Design review of a nanobody against a Thermodesulfobacteriota cytotoxin

The target is a cytotoxin from Thermodesulfobacteriota, possibly a single domain of the full protein. The site spans its N-terminal strand, the neighboring helices and part of a later strand.

Target sequence: MKHRFTRRFEKAYARLPEDVKGLFDKKLNQFLQNPWYPSFRTKRIRSTGNVWEARLTKKYRFTFEINQDVIIFRNIGSHDIIDGEKD

Starting nanobody (VHH): QVQLQESGGGLVQAGGSLRLSCAASGNTFSIYVMGWYRQAPGKERELVASIYRAGIKFYADSVKGRFTISRDNAKNTVYLQMNSLKPEDTAVYYCAAALDSGDYSYGLYPSEVDYWGQGTQVTVSS

Predicted structure:
Amino acid sequence: MKHRFTRRFEKAYARLPEDVKGLFDKKLNQFLQNPWYPSFRTKRIRSTGNVWEARLTKKYRFTFEINQDVIIFRNIGSHDIIDGEKD
Amino acid sequence: QVQLQESGGGLVQAGGSLRLSCAASGNTFSIYVMGWYRQAPGKERELVASIYRAGIKFYADSVKGRFTISRDNAKNTVYLQMNSLKPEDTAVYYCAAALDSGDYSYGLYPSEVDYWGQGTQVTVSS
């Protein structure tokens, strides 16, 4: 799939611990090939309509939406970012 | 506009290493993603690795663990460290760059590349 990073995602990524940045980078191609691969635990965020969350680690998640075969990465961080998508 | 200049290609034995460099010159303040494509004879040009200005990195599965992309934003220069080279890595390597519209950093897809370098040959002998 094609992908885009929002400015919000880029700013959030820049604040991550280096090991978490490295893990996201390591998983990126796998995620783009199959966002539904079981270890990502991808699920839609209720009440958002079109925003999804995926798991990177026990603590870290990222959010995205899919438009016409394009994945748009929205935010990355602790699971608290899910509440930000609701608003 | 922007000009991309690759360097560091050459002939190397299998198992060896090379480091490619790509310097962007001209008006470069808006470059958001840079990367490397490669094209072997008779094959389509394929994305090898890319790096966003925020440091997010992408690697093709065929090079993951062996190649490392890095970026010096002060110089608008991108590097590709290629370790454990194999004969199948033999190709012309092209530097590529994309500007963005301000709202998104684009993936380095061929239709979204704004600037291509001239290419540098990497040949890996068995």

All structures, and all judgments of whether binding rises, falls or holds, are computed rather than measured. Residues are numbered sequentially along each chain, without an antibody scheme. In the starting model, the binder's CDR2 lies mainly against the helices, while CDR3 follows the N-terminal strand.

Y52T with F58L has a predicted consequence for complex formation: a gain. In CDR2, T52 still rests on target F5 but lacks the tyrosine's hydrogen bond to target H3. L58 covers target L28, N29 and L32 as the phenylalanine did, and binder Y59 loses its backbone hydrogen bond to N29. Smaller side chains may fit this surface more comfortably, though neither mutation is isolated. Both are carried forward.

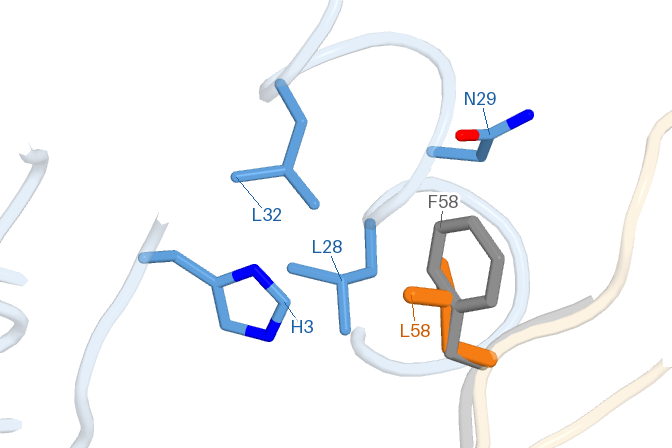
F58L near target H3, L28, N29 and L32, with the old side chain gray, the new one orange and target residues blue. Each close-up shows one of several predicted models, with close polar atoms joined by dashes; the text follows the consensus of the predictions, so the two can differ.

If K57L and Y104F are engineered into this new design, the target is expected to find it a far looser partner. Previously, CDR2's K57 lay against target D25, and CDR3's Y104 against target R4, T6 and I72. The variant cannot be placed reliably, so the cost of removing a positive charge beside D25 is only a possible explanation. The pair is dropped.

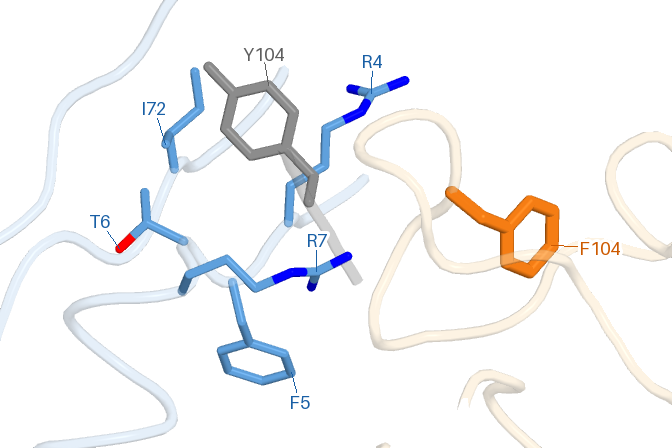
Y104F, laid onto the earlier design's pose, with target R4, F5, T6, R7 and I72.

The Y32N, A54V variant is predicted to bind more avidly than the best design so far. In CDR1, Y32 only grazed target R7, and N32 grazes R7 and E10. In CDR2, V54 leans on target E10 as the alanine did. Valine may bury more surface, but such similar contacts do not explain the gain. Both mutations are kept.

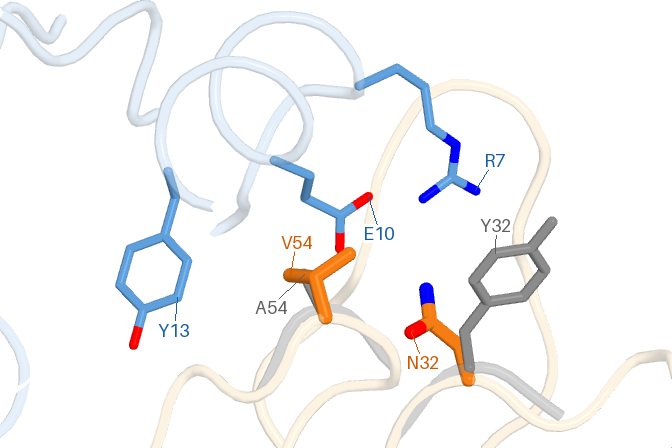
A54V and Y32N with target R7, E10 and Y13.

For G55Y with Y109Q, the computed consequence is a loss of binding. CDR2's G55 had a backbone hydrogen bond to target Y13, whereas Y55 merely brushes Y13 and D25. CDR3's Y109 hydrogen-bonded to the target backbone at M1 and H3 and to the H3 side chain, while Q109 retains only contact with target K2. Either loss could matter, and neither mutation is kept.

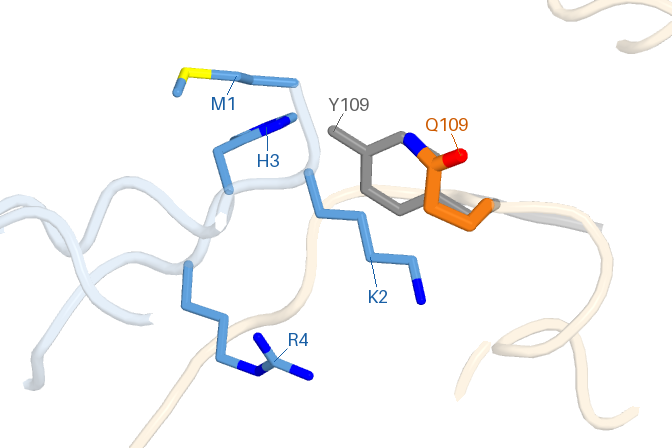
Y109Q with target M1, K2, H3 and R4.

With D103N and Y104H in CDR3, the nanobody is predicted to be an essentially unchanged partner. Position 103 skims target F5, T6 and R7 either way. H104 keeps target R4 and T6 and adds F5, but gives up I72 and the backbone hydrogen bond to R7. Binder S111 gains a hydrogen bond to target K2, so the changes may offset one another. The best design so far stands.

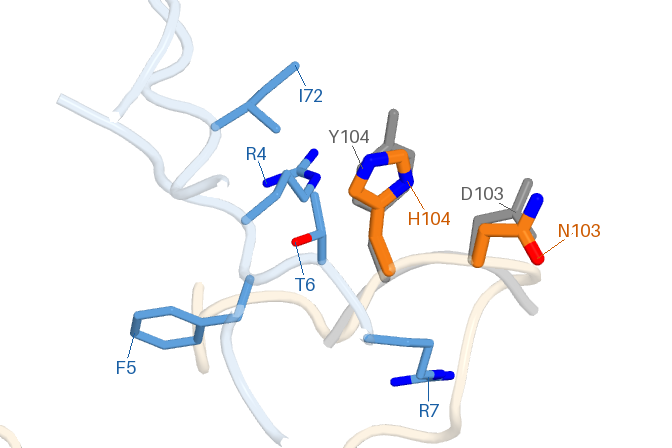
Y104H and D103N with target R4, F5, T6, R7 and I72.

The Y106Q, Y109Q variant is expected to bind less avidly than the best design so far. Binder Y106 lay against target R4, but Q106 hardly reaches H3 or R4. Q109 loses the hydrogen bonds to target M1 and H3 and only brushes K2. Flexible glutamines seem a poor substitute for broad aromatic rings along this strand, and the variant is set aside.

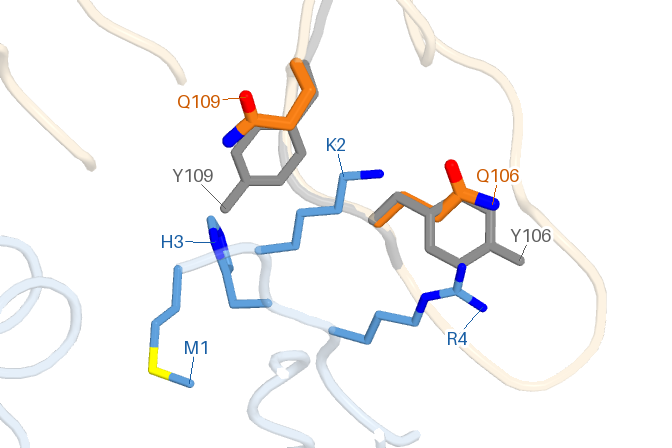
Y109Q and Y106Q with target M1, K2, H3 and R4.

G102L with E112Q makes no appreciable difference to predicted complex formation. These CDR3 mutations remove G102's backbone hydrogen bond to target R7 and E112's salt bridge to target R4. Binder Y109 also loses its bond to target M1 and its packing against H3. The contacts do not explain the even result, though they suggest that the salt bridge is dispensable. Neither mutation is adopted.

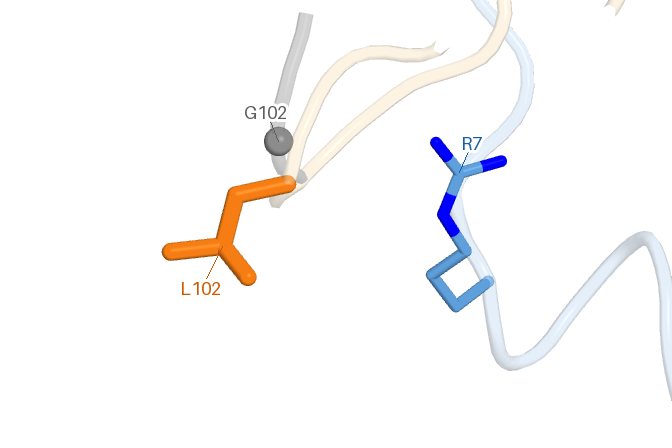
G102L with target R7.

If T52S and I56Y are introduced into CDR2, the modelled result is a far looser partner. T52 sat on target F5, and I56 nestled among target F5, F9, Y13 and F24. No dependable model of the new complex emerges. Tyrosine may be too bulky and polar for that aromatic pocket, while serine removes a methyl group beside it. Both are discarded.

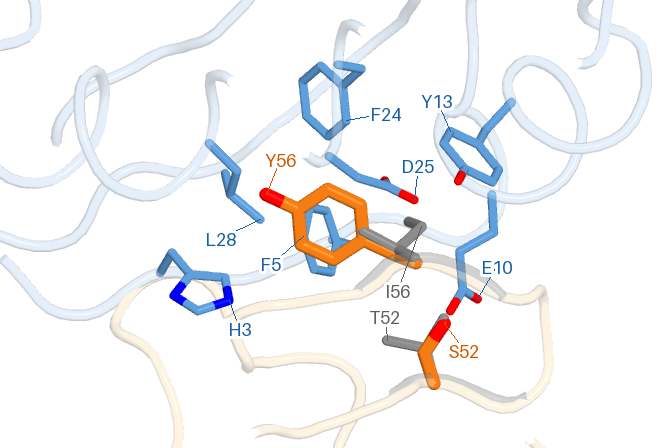
I56Y and T52S, laid onto the earlier design's pose, with target H3, F5, E10, Y13, F24, D25 and L28.

The Y59F, S105D variant is predicted to bind far less avidly and is not kept. CDR2's Y59 had only a glancing contact with target N29. CDR3's S105, however, paired backbone to backbone with target F5 and hydrogen-bonded to R7 and E10. The variant's placement is uncertain, but an aspartate here would plausibly be repelled by E10.

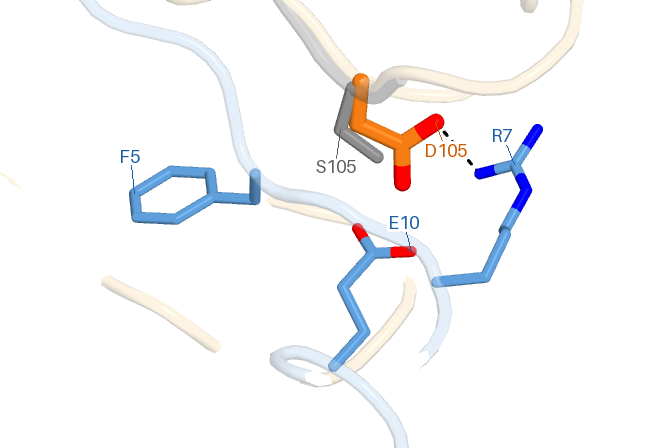
S105D with target F5, R7 and E10.

The computed effect of I56V with Y106F is a loss of binding. V56 still meets target F5, Y13 and F24 but no longer reaches F9, and the binder's framework D61 loses its hydrogen bond to target Q33. F106 stays against target R4. An underfilled pocket is a reasonable inference, although the missing hydroxyl at 106 may contribute. The pair is dropped.

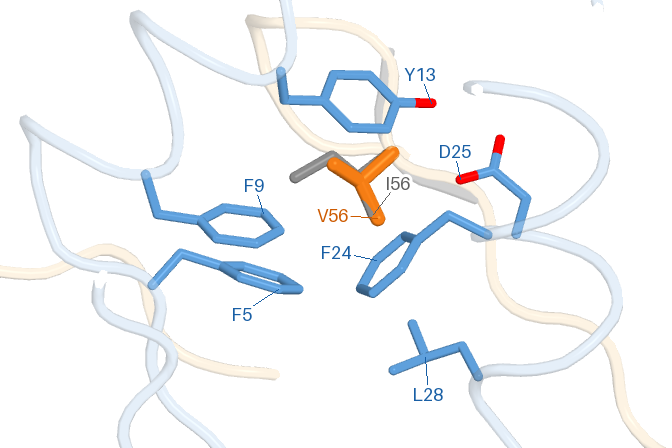
I56V with target F5, F9, Y13, F24, D25 and L28.

If Y106W and E112T are built into CDR3, the target is expected to find the nanobody a far tighter partner. W106 keeps the contact with target R4 and extends to V70, while binder S111 gains a hydrogen bond to target K2. T112 has no lasting contact, so the salt bridge to R4 disappears, as does that between binder K57 and target D25. The larger indole may more than repay those losses by covering nonpolar surface, though its effect is not isolated. Both mutations are carried forward.

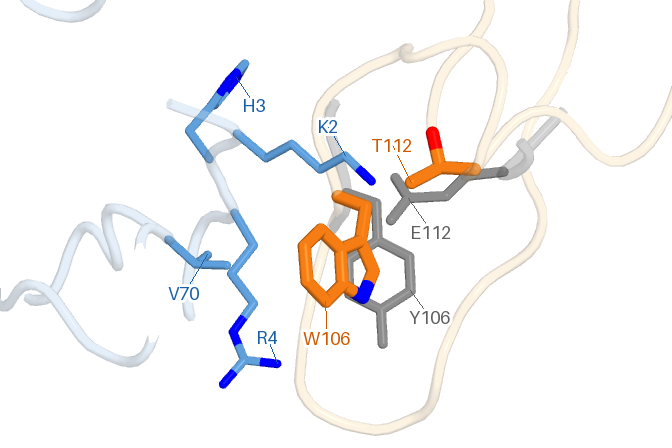
Y106W and E112T with target K2, H3, R4 and V70.

The I56P, G102A variant is predicted to bind far less avidly than this new design. P56 retains target F5 and Y13 but loses F9 and F24. Binder positions 102 and 104 lose their backbone hydrogen bonds to target R7, and Y104 leaves target T6. New bonds from binder S101 to R7 and from Y104 to target R4 apparently cannot compensate. Proline may both underfill the pocket and strain CDR2. Neither mutation is kept.

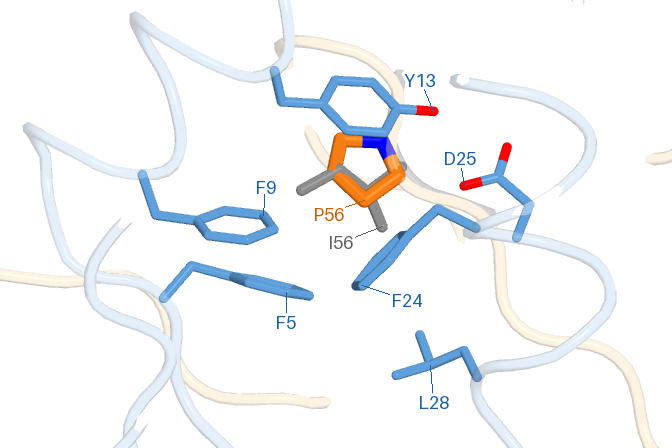
I56P with target F5, F9, Y13, F24, D25 and L28.

For D103T with Y104F, the modelled consequence is weaker binding. Position 103 remains marginal, now skimming only target T6 and R7. F104 keeps target R4 and the backbone hydrogen bond to R7 but slips off T6. A polar group may help seat this ring, which would fit the earlier histidine, although threonine could also alter the loop. The variant is set aside.

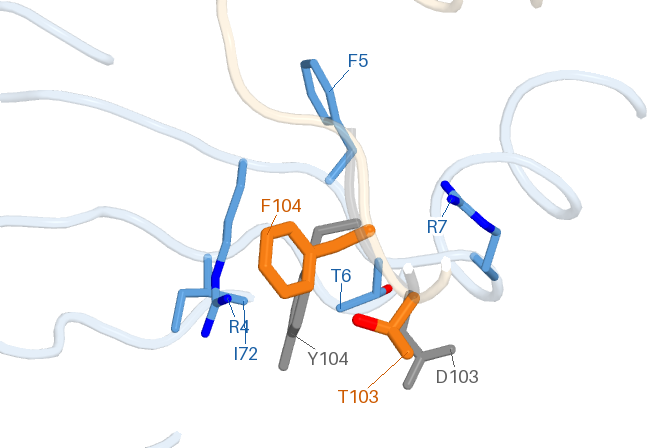
Y104F and D103T with target R4, F5, T6, R7 and I72.

With D100S and Y109R in CDR3, the nanobody is predicted to be a far looser partner. S100 forfeits the salt bridge to target R7, and R109 lies against target K2 without the tyrosine's hydrogen bonds. Binder Y104 and S105 also lose bonds to R7, and S111 its bond to K2, although binder V54 gains contact with target Y13. Both mutations make the loop more positive, which probably suits this basic strand poorly. Both are dropped.

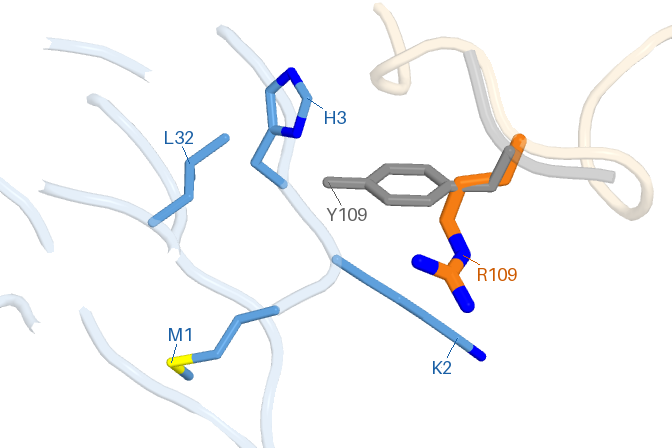
Y109R with target M1, K2, H3 and L32.

The I56F, D100G variant is expected to bind far less avidly than the best design so far. It replaces both the isoleucine in the target's aromatic pocket and the aspartate paired with target R7, and it yields no trustworthy binding geometry. Crowding by phenylalanine, the missing charge or a floppier CDR3 could each contribute. It is not retained.

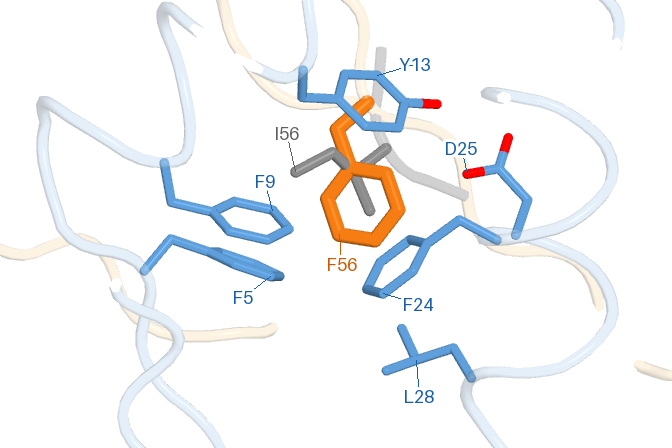
I56F with target F5, F9, Y13, F24, D25 and L28.

T52V with Y109S brings a predicted loss in complex formation. V52 rests on target F5 just as threonine did. S109 loses the hydrogen bonds to target M1 and H3 and scarcely reaches K2, which binder W106 now contacts. Serine has a hydroxyl but is presumably too short to put it where tyrosine does. The best design so far is unchanged.

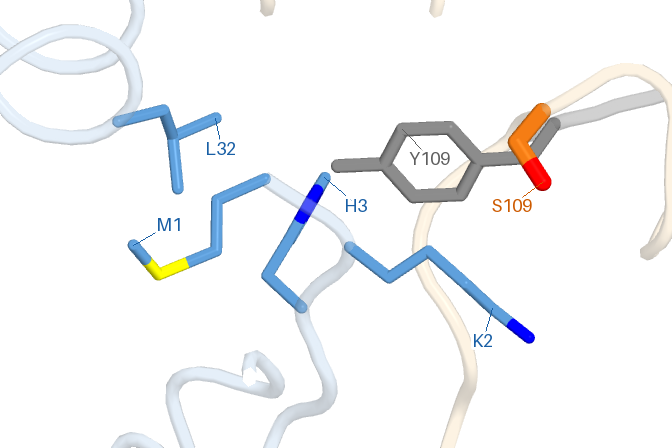
Y109S with target M1, K2, H3 and L32.

If T52Y and W106T are introduced, the target is expected to find the nanobody a looser partner. The restored Y52 keeps target F5 and regains its hydrogen bond to H3, but binder G55 loses its bond to target Y13. T106 touches target R4 without reaching V70. The recovered bond seems not to repay these losses, and the pair is discarded.

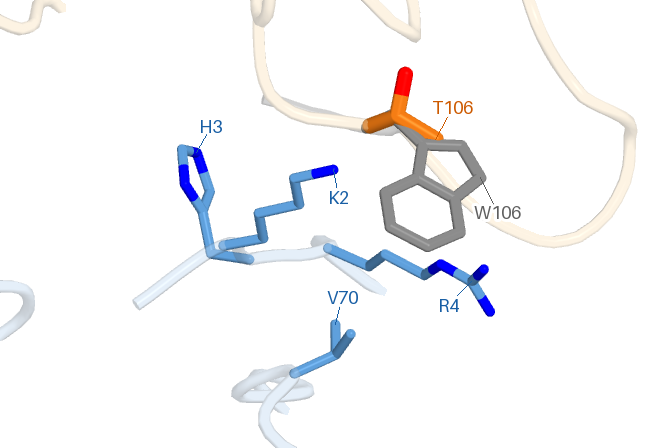
W106T with target K2, H3, R4 and V70.

The G55N, D103H variant is predicted to bind far less avidly and is not kept. Binder G55 offered a backbone hydrogen bond to target Y13, while D103 only skimmed target F5, T6 and R7. The new complex is too uncertain for its contacts to be read. As with G55Y, a side chain may disturb a turn that favors glycine, but neither variant isolates that effect.

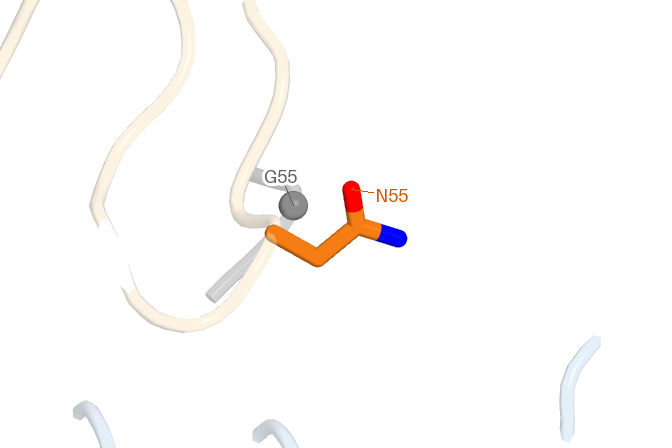
G55N, with no target residue close enough to be drawn.

The best design overall carries Y32N, Y52T, A54V, F58L, Y106W and E112T. It is predicted to bind far better than the start, and its interface is modelled with confidence.

Final sequence: QVQLQESGGGLVQAGGSLRLSCAASGNTFSINVMGWYRQAPGKERELVASITRVGIKLYADSVKGRFTISRDNAKNTVYLQMNSLKPEDTAVYYCAAALDSGDYSWGLYPSTVDYWGQGTQVTVSS

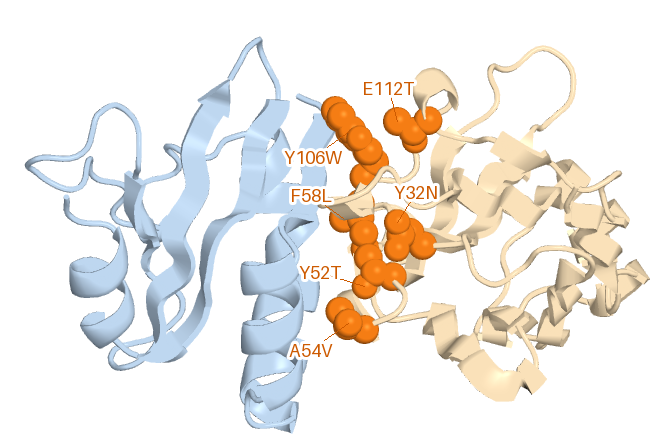
The whole final complex, with the target pale blue, the binder pale orange and side chains that differ from the start as orange spheres.

The predictions favor a binder that fills the target's aromatic pocket with CDR2 and follows its basic N-terminal strand with CDR3. Because mutations came in pairs, preferences at single positions remain inferences. In CDR2, they favor isoleucine at 56 against target F5, F9, Y13 and F24, with glycine at 55. Compact side chains suit the surroundings: threonine at 52, valine at 54 and leucine at 58.

In CDR3, the predictions favor tryptophan at 106 across target R4 and V70, and tyrosine at 109 to hydrogen-bond with target M1 and H3. Around target R7, they favor aspartate at 100, a polar aromatic such as tyrosine at 104, and a small, neutral serine at 105. Binder position 112 needs no salt bridge, and position 32 needs no aromatic ring. The changes to avoid in the binder are enlarging or shrinking I56, adding a side chain at 55, removing the rings at 106 or 109, placing an acid at 105 beside target E10, making CDR3 more positive at 100 and 109, and possibly removing the charge of K57 beside target D25.